The binder, an antibody Fv, covered a surface of a Clostridium helix-turn-helix domain protein formed by the target's opening helix, helices near its C-terminus and a connecting loop. Acidic side chains lay on the opening helix, while lysines and nonpolar residues shared the C-terminal stretch. Nothing was measured in the laboratory: all structures were computed, and each effect was judged from a prediction of the interface.

Target sequence: MIKETRQEKRITQSKLARNLGISKGYLSKLEKHPSLCNPNVNLILKLSKELTVDPVKIFLYFIKEKKN

Starting binder: VH: QVQLVQSGAEVKKPGSSVKVSCKASGGDFDFYDYSWVRQAPGQGLEWMGRIFPYLGTTNYAQKFQGRVTITADKSTSTAYMELSSLRSEDTAVYYCARDLELDYGRLYLPLYWGQGTLVTVSS VL: DIQMTQSPSSVSASVGDRVTITCRASQGISNYLAWYQQTPGKAPKLLIYAASTLQSGVPSRFSGSGSGTDFTLTISSLQPEDFATYYCQQYNSNPLTFGPGTKVDIK

In silico complex, binder last:
């Protein structure tokens, strides 16, 4: 979802990482391995802003494959 | 690279129901919105409704409220549209589409379309 | 419901021609307008959204303009693959509604 939405909006990984205030490596992990990431609420809201996606959907995407 | 593959053509009698399937490929099925749109022969396009599969939340066009049921099976990445009390004017090609989400989930429009399913209602 | 109209209902044109299609909404829809192309026997294809934004992979000969109630799709130089039916569609409010279509035929 995150990677595909970024690509549909023609945003580079470097540009998105810069706008989020994170490293390109961490953004790559968020896109490829969401189940291994623990984005805080602020990062979820920034992703929502940059991708213009409902922040609830971004939150649900990161918890889908998490272990309890 | 999402692909939407719909079930095959159907012939139905008036008063019956039809259930069309739409299988999505490419992953993340639950986290996208899916619309159903129909097109009568030689006619324009008519939006029927939308589902968000993760929550199962639906929105229907008022014209179809009470006759249409849109569902999703997350385990098979498949959306369904069921139309009941069929009439001859329900003869159409039925499309599923994965929607483009805009403005923080406030606005949606069909983006990736299935191949369509012809439903013919005849006596 | 927001009613959408289109003009003309059909046009005959030659390869290389400039084609202009208009769309009108029954009430203001800001710039929440999309254009679709449909060839016979195929699903519609999104060309333009937000009145003027080209969808990925759409040739630059397609352009859109307008806001409020009046919108225009322009094909600057018609190509053989552009002979199709074109639909406008508002997404300002539910239900989503489409125009009746404009058929572009070979002259």
């Amino acid at each position: 979802m995150i990677k595909e939405t970024r690509q549909e909006k023609r945003i580079t990984q470097s540009k998105l990482a810069r706008n989020l205030g994170i490293s390109k490596g961490y953004l790559s992990k968020l896109e490829k391995h969401p189940s291994l990431c623990n984005p805080n609420v602020n990062l979820i809201l920034k992703l929502s802003k940059e991708l213009t996606v409902d922040p609830v959907k971004i939150f649900l995407y990161f918890i889908k494959e998490k272990k309890n | 690279q999402v692909q939407l593959v719909q079930s095959g053509a159907e012939v139905k009698k008036p008063g019956s129901s039809v259930k069309v399937s739409c299988k999505a490929s490419g992953g993340d099925f639950d986290f996208y919105d899916y619309s159903w749109v129909r097109q009568a022969p030689g006619q324009g396009l008519e939006w029927m409704g939308r589902i968000f599969p993760y929550l199962g939340t639906t929105n229907y066009a008022q014209k179809f409220q009470g006759r249409v049921t849109i569902t999703a099976d997350k385990s098979t990445s498949t959306a369904y549209m069921e139309l009941s009390s069929l009439r001859s004017e329900d003869t159409a090609v039925y499309y599923c589409a994965r929607d483009l989400e805009l403005d923080y989930g406030r606005l949606y429009l069909p983006l990736y379309w299935g191949q369509g399913t012809l439903v013919t209602v005849s006596s | 419901d927001i009613q959408m109209t289109q003009s003309p209902s059909s046009v005959s044109a030659s390869v290389g021609d400039r084609v202009t299609i208009t769309c009108r909404a029954s009430q203001g829809i800001s710039n929440y307008l999309a254009w679709y192309q449909q060839t016979p026997g195929k699903a519609p294809k999104l060309l333009i959204y937000a009145a003027s934004t080209l969808q990925s992979g759409v040739p630059s000969r397609f352009s859109g303009s307008g806001s409020g109630t009046d919108f225009t799709l322009t094909i600057s130089s018609l190509q053989p693959e552009d002979f199709a039916t074109y639909y406008c569609q508002q997404y300002n409010s539910n239900p989503l509604t489409f125009g009746p279509g404009t058929k572009v035929d070979i002259k």

Residues are numbered sequentially along each chain, not by an antibody scheme. At the outset, heavy-chain CDR-H1 spanned target M1, E4, L60, Y61 and K64, and CDR-H2 lay against K57 and L60. CDR-H3 reached target E4 and E8, as well as the stretch from S48 to K57. Each design was made from, and compared with, the best one so far, called the parent.

## Design 1: R98N

For heavy-chain R98N, the predicted verdict was a binder about equivalent to the parent. In CDR-H3, R98 had formed salt bridges with target E4 and E8, whereas the shorter, neutral asparagine made no steady contact. Elsewhere, heavy-chain L55 settled against target L60 and heavy-chain L111 against E8, while heavy-chain D28 came close to the like charge of E4. The new packing may have offset the loss, or the salt bridges may have been worth little, as exposed ones often are. The parent was retained.

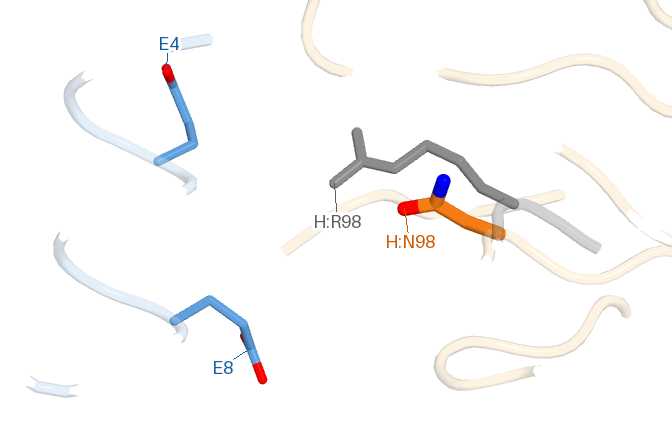
Heavy-chain R98N beside target E4 and E8, with the old side chain in gray, the new one in orange and target residues in blue. Dashes in these pictures mark polar contacts in a single prediction; the text counts only contacts that most of the models share.

## Design 2: L102T/G105R

With heavy-chain L102T/G105R in place, the parent was predicted to remain the better binder. Both CDR-H3 positions had only grazed the target, L102 at K9 and T52, and G105 at T52 and D54. Arginine might in principle have paired with target D54, but the variant could not be placed with confidence, so its contacts were unknown. Neither substitution was kept.

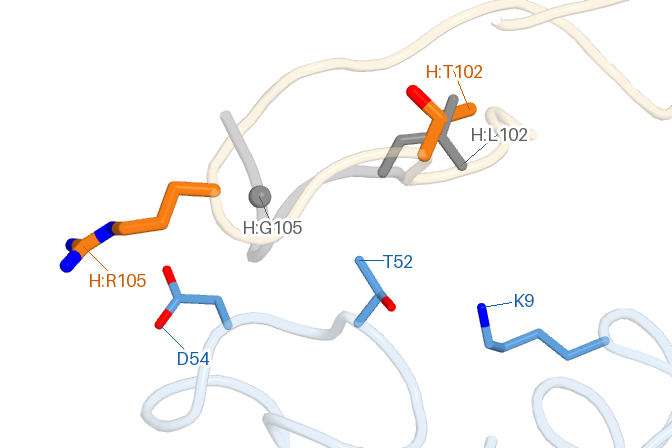
Heavy-chain L102T/G105R with target K9, T52 and D54.

## Design 3: G105Y/Y108Q

In the case of heavy-chain G105Y/Y108Q, predicted binding suffered. Y108 in CDR-H3 had hydrogen-bonded to target K57. Glutamine can also form such bonds, but it is shorter and more flexible, and the tyrosine at 105 added a ring where there had been no side chain. No reliable model of the complex emerged to show which mattered, and the pair was dropped.

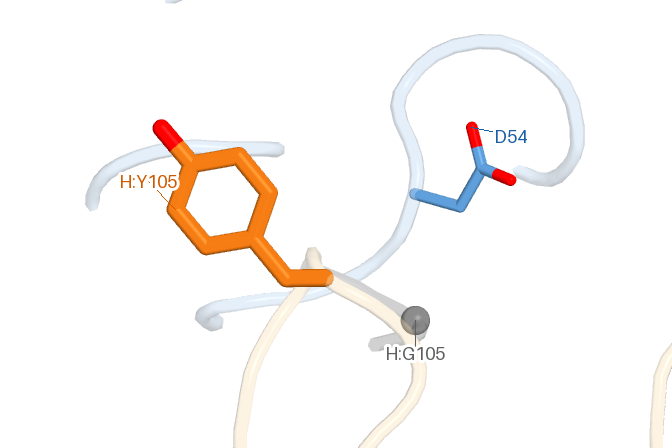
Heavy-chain G105Y near target D54, with the variant laid onto the earlier design's pose.

## Design 4: F31E

Against the parent, heavy-chain F31E was predicted to lose on binding by a wide margin. In CDR-H1, F31 had rested on target L60, Y61 and K64, a patch well suited to an aromatic ring. The variant's position on the target was uncertain, but this substitution was made alone, so the loss could be assigned to it. Glutamate probably gave up nonpolar packing and brought a charge that the nearby lysine could not adequately compensate. F31 stayed.

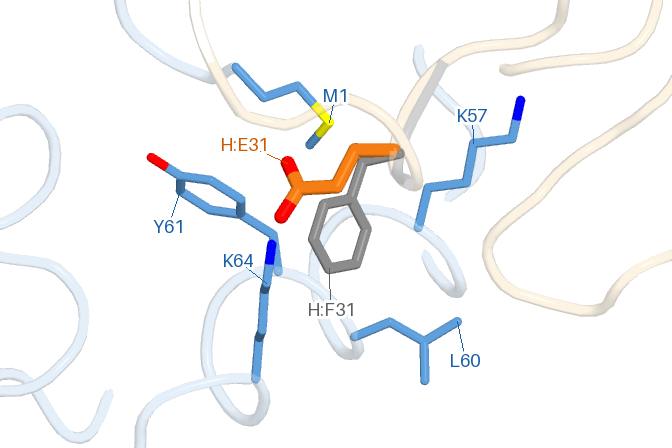
Heavy-chain F31E among target M1, K57, L60, Y61 and K64, with the variant laid onto the earlier design's pose.

## Design 5: D33N/F52L

Predicted binding after heavy-chain D33N/F52L was worse than that of the parent. Both residues had engaged target K57, D33 from CDR-H1 through a salt bridge and F52 from CDR-H2 through packing. A lysine offers a charged tip and a nonpolar stem, and these substitutions removed both an opposing charge and a flat ring. That plausibly loosened the hold on K57, although no dependable pose was available to confirm it. The parent stood.

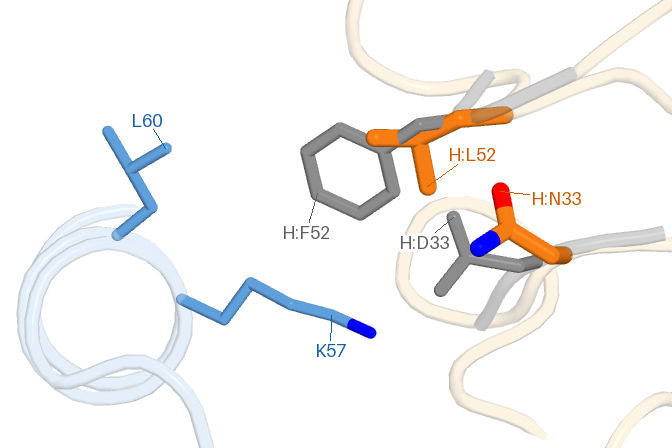
Heavy-chain D33N/F52L with target K57 and L60.

## Design 6: D30Y/Y32E

The heavy-chain D30Y/Y32E variant lost predicted affinity. In CDR-H1, D30 had formed a salt bridge with target K64, while Y32 had lain against M1 and hydrogen-bonded to E4. The variant lacked a trustworthy bound structure. Glutamate at 32 may have been repelled by target E4, but the lost charge at 30 could also have contributed. Both substitutions were discarded.

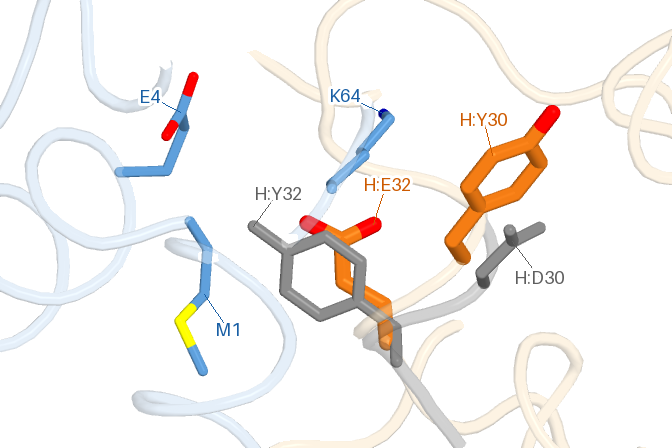
Heavy-chain D30Y/Y32E with target M1, E4 and K64.

## Design 7: Y104W

Heavy-chain Y104W gave a binder predicted to be roughly the parent's equal. Y104 in CDR-H3 had lain across target S48, K49 and T52, with a backbone-to-backbone hydrogen bond to T52. Tryptophan preserved that bond and the contact with T52, but exchanged the remaining packing for a hydrogen bond to the backbone of S48. The site apparently had room for a larger ring without rewarding it, and the parent was unchanged.

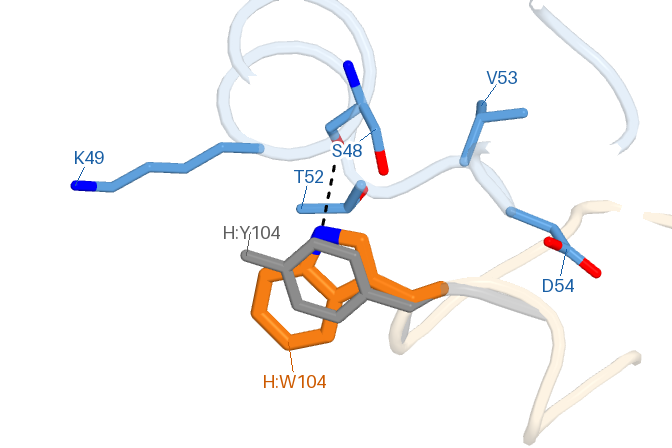
Heavy-chain Y104W with target S48, K49, T52, V53 and D54.

## Design 8: Y54R/R98Y

When heavy-chain Y54R/R98Y was introduced, the parent remained by far the better predicted binder. Y54 in CDR-H2 had covered target L60, and R98 had paired with E4 and E8. The new contacts could not be modelled reliably. Because design 1 had tolerated losing the salt bridges, likelier causes were a positive charge beside a leucine on a lysine-rich helix, or a poorly fitting ring at 98. The two could not be separated, and neither was adopted.

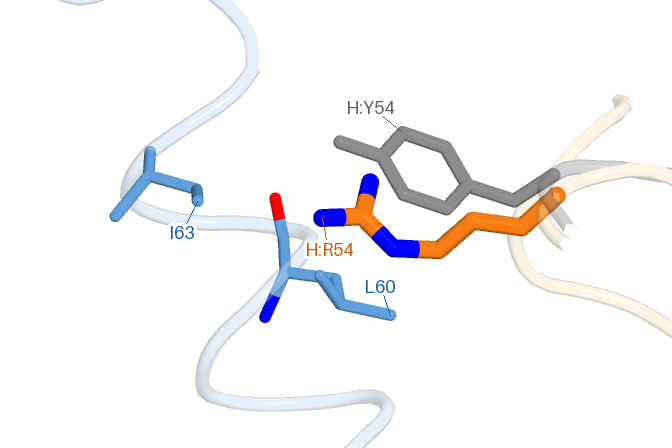
Heavy-chain Y54R near target L60 and I63, with the variant laid onto the earlier design's pose.

## Design 9: Y32E/F52L

With heavy-chain Y32E/F52L, predicted binding suffered severely. The pair removed the ring beside target M1 and E4 together with the ring against K57, and no convincing pose resulted. Each substitution had already appeared in a weaker design, though never alone. Disturbing CDR-H1 and CDR-H2 at once may have left too little support on either side. The parent was kept.

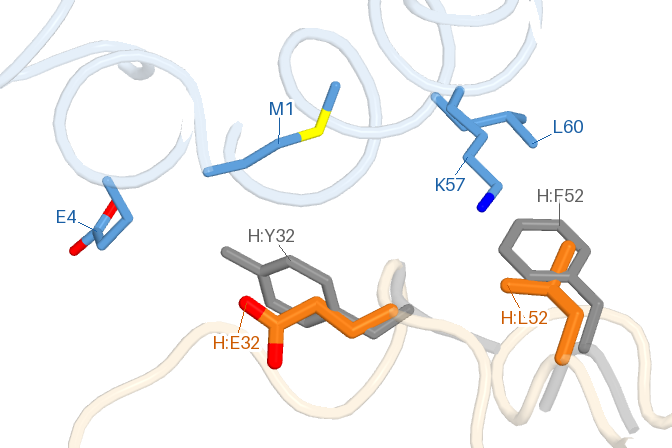
Heavy-chain Y32E/F52L with target M1, E4, K57 and L60.

## Design 10: L102Q/Y104D

Relative to the parent, heavy-chain L102Q/Y104D was expected to bind far more weakly. L102 had only brushed target K9 and T52, whereas Y104 had packed along S48, K49 and T52. The variant's binding mode was unresolved. Aspartate may have been unwelcome near target D54 and the backbone carbonyls of the loop, or glutamine may have unsettled CDR-H3. The pair was not carried forward.

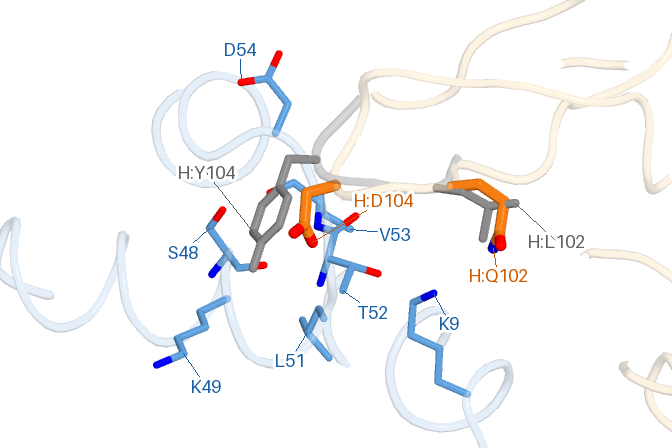
Heavy-chain L102Q/Y104D with target K9, S48, K49, L51, T52, V53 and D54, the variant laid onto the earlier design's pose.

## Design 11: L102F/G105L

Modelled binding after heavy-chain L102F/G105L fell below that of the parent. Larger nonpolar side chains might have extended the faint contacts with target K9, T52 and D54, but the complex could not be predicted with assurance. Every design altering L102 or G105 had now fared worse, always with a second substitution present. These residues may have served mainly to shape CDR-H3, since glycine permits backbone angles that other residues resist. Both were retained.

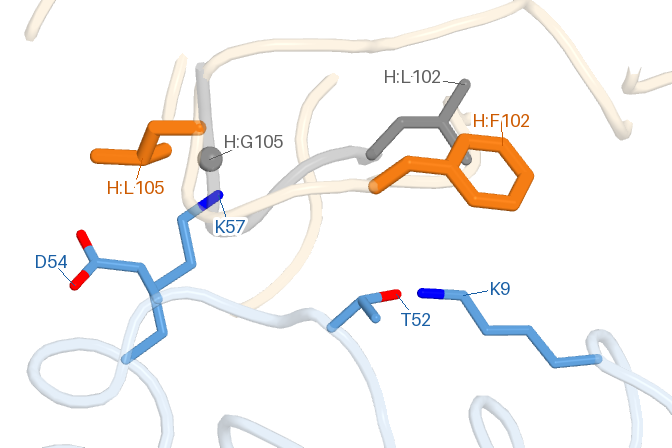
Heavy-chain L102F/G105L with target K9, T52, D54 and K57.

## Design 12: Y104T

The heavy-chain Y104T variant approximately kept its predicted affinity. Threonine still touched target T52, but the packing on S48 and K49 and the backbone hydrogen bond were gone. The contacts did not explain why this cost so little. A ring at 104 was thus apparently dispensable, and its loss alone was an unlikely explanation for design 10. The parent remained in place.

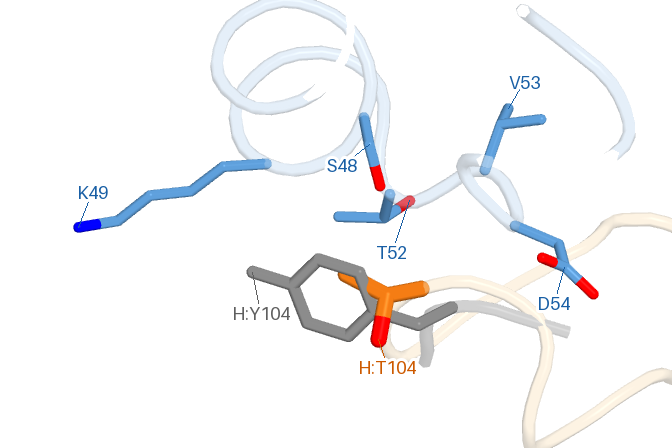
Heavy-chain Y104T with target S48, K49, T52, V53 and D54.

## Design 13: Y32F/Y104F

For heavy-chain Y32F/Y104F, the predicted verdict was a greatly improved binder. Each substitution removed a hydroxyl group and kept the ring. F32 stayed on target M1 and packed against E4 in place of the former hydrogen bond. F104 preserved the tyrosine's contacts, including the backbone bond to target T52, and also reached V53. Elsewhere, heavy-chain L55 met target L60, heavy-chain D28 approached the like-charged E4, and heavy-chain Y112 lost its hydrogen bond to E8.

Phenylalanine costs less to withdraw from water than tyrosine, which may have let the rings settle more closely. Neither substitution was tested alone, so the credit belonged to the pair. This design became the parent.

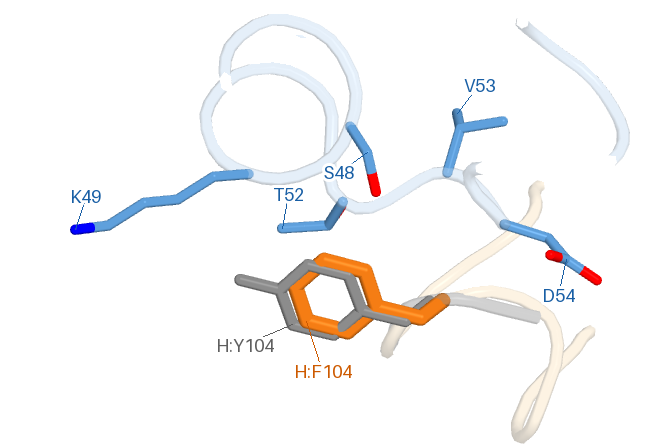
Heavy-chain Y104F with target S48, K49, T52, V53 and D54.

## Design 14: G27T

With heavy-chain G27T added, the new parent was outperformed in predicted binding. G27 in CDR-H1 had made only marginal contact with target E4, whereas threonine hydrogen-bonded to it. A small, neutral hydrogen-bond donor suits a carboxylate, and it may have supplied the partner that E4 lost with Y32F. Heavy-chain F104 no longer packed on target V53, which suggested that this contact was not essential. G27T was carried forward.

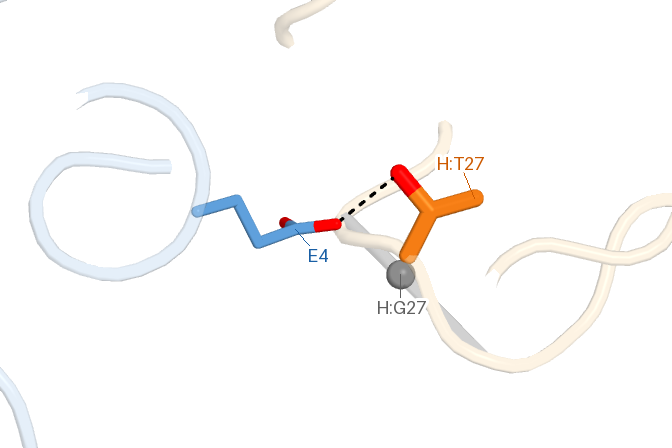
Heavy-chain G27T beside target E4.

## Design 15: Y54W

As for heavy-chain Y54W, predicted binding declined. In the current parent, Y54 lay against target L60 and K64. Tryptophan touched the same residues, and heavy-chain L111 gained packing on target E8, so the contacts did not account for the decline. The larger ring may simply have fitted less well. Tyrosine was retained.

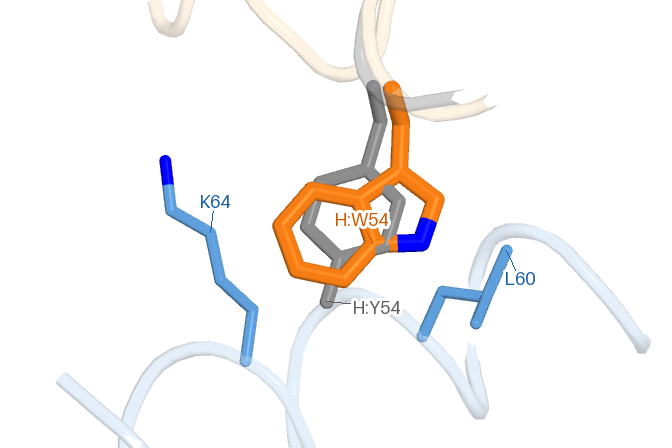
Heavy-chain Y54W with target L60 and K64.

## The resulting binder

The best design overall was design 14, carrying heavy-chain G27T/Y32F/Y104F. It was predicted to bind far better than the starting Fv, although its modelled interface was only moderately confident.

Final binder: VH: QVQLVQSGAEVKKPGSSVKVSCKASGTDFDFFDYSWVRQAPGQGLEWMGRIFPYLGTTNYAQKFQGRVTITADKSTSTAYMELSSLRSEDTAVYYCARDLELDFGRLYLPLYWGQGTLVTVSS VL: DIQMTQSPSSVSASVGDRVTITCRASQGISNYLAWYQQTPGKAPKLLIYAASTLQSGVPSRFSGSGSGTDFTLTISSLQPEDFATYYCQQYNSNPLTFGPGTKVDIK

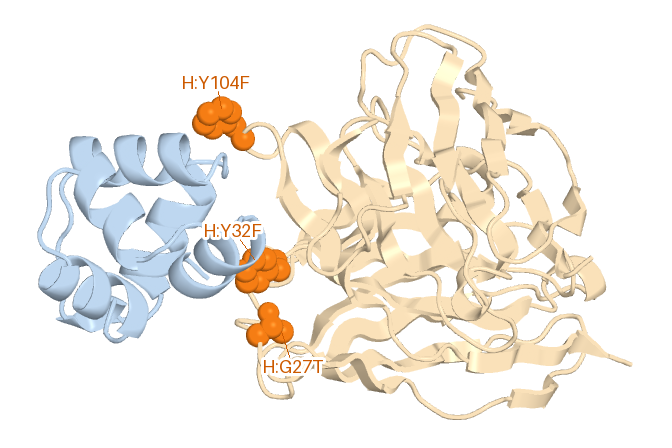
The whole final complex, with the target in pale blue, the binder in pale orange and side chains that differ from the start as orange spheres.

The heavy chain carried almost all of the interface, with light-chain S56 adding packing on target R10. The predictions favored aromatic cover for the target's nonpolar patch: phenylalanine at heavy-chain 31 against M1, L60, Y61 and K64, and tyrosine rather than tryptophan at 54, with L55 alongside. Target K57 was met by the acidic heavy-chain D33 and E101, the ring of F52 and a hydrogen bond from Y108, an arrangement best preserved, though its parts were not tested singly.

At target E4, the predictions favored a small hydrogen-bond donor at heavy-chain 27, while the salt bridges from heavy-chain R98 appeared replaceable. Phenylalanines at heavy-chain 32 and 104, facing target M1 and T52 respectively, were favored as a pair, although 104 also tolerated other neutral side chains. The clearest thing to avoid was an acidic residue at heavy-chain 31. On the weaker evidence of paired substitutions, the predictions also disfavored charges at heavy-chain 32, 54 and 104, and replacement of heavy-chain L102 or G105.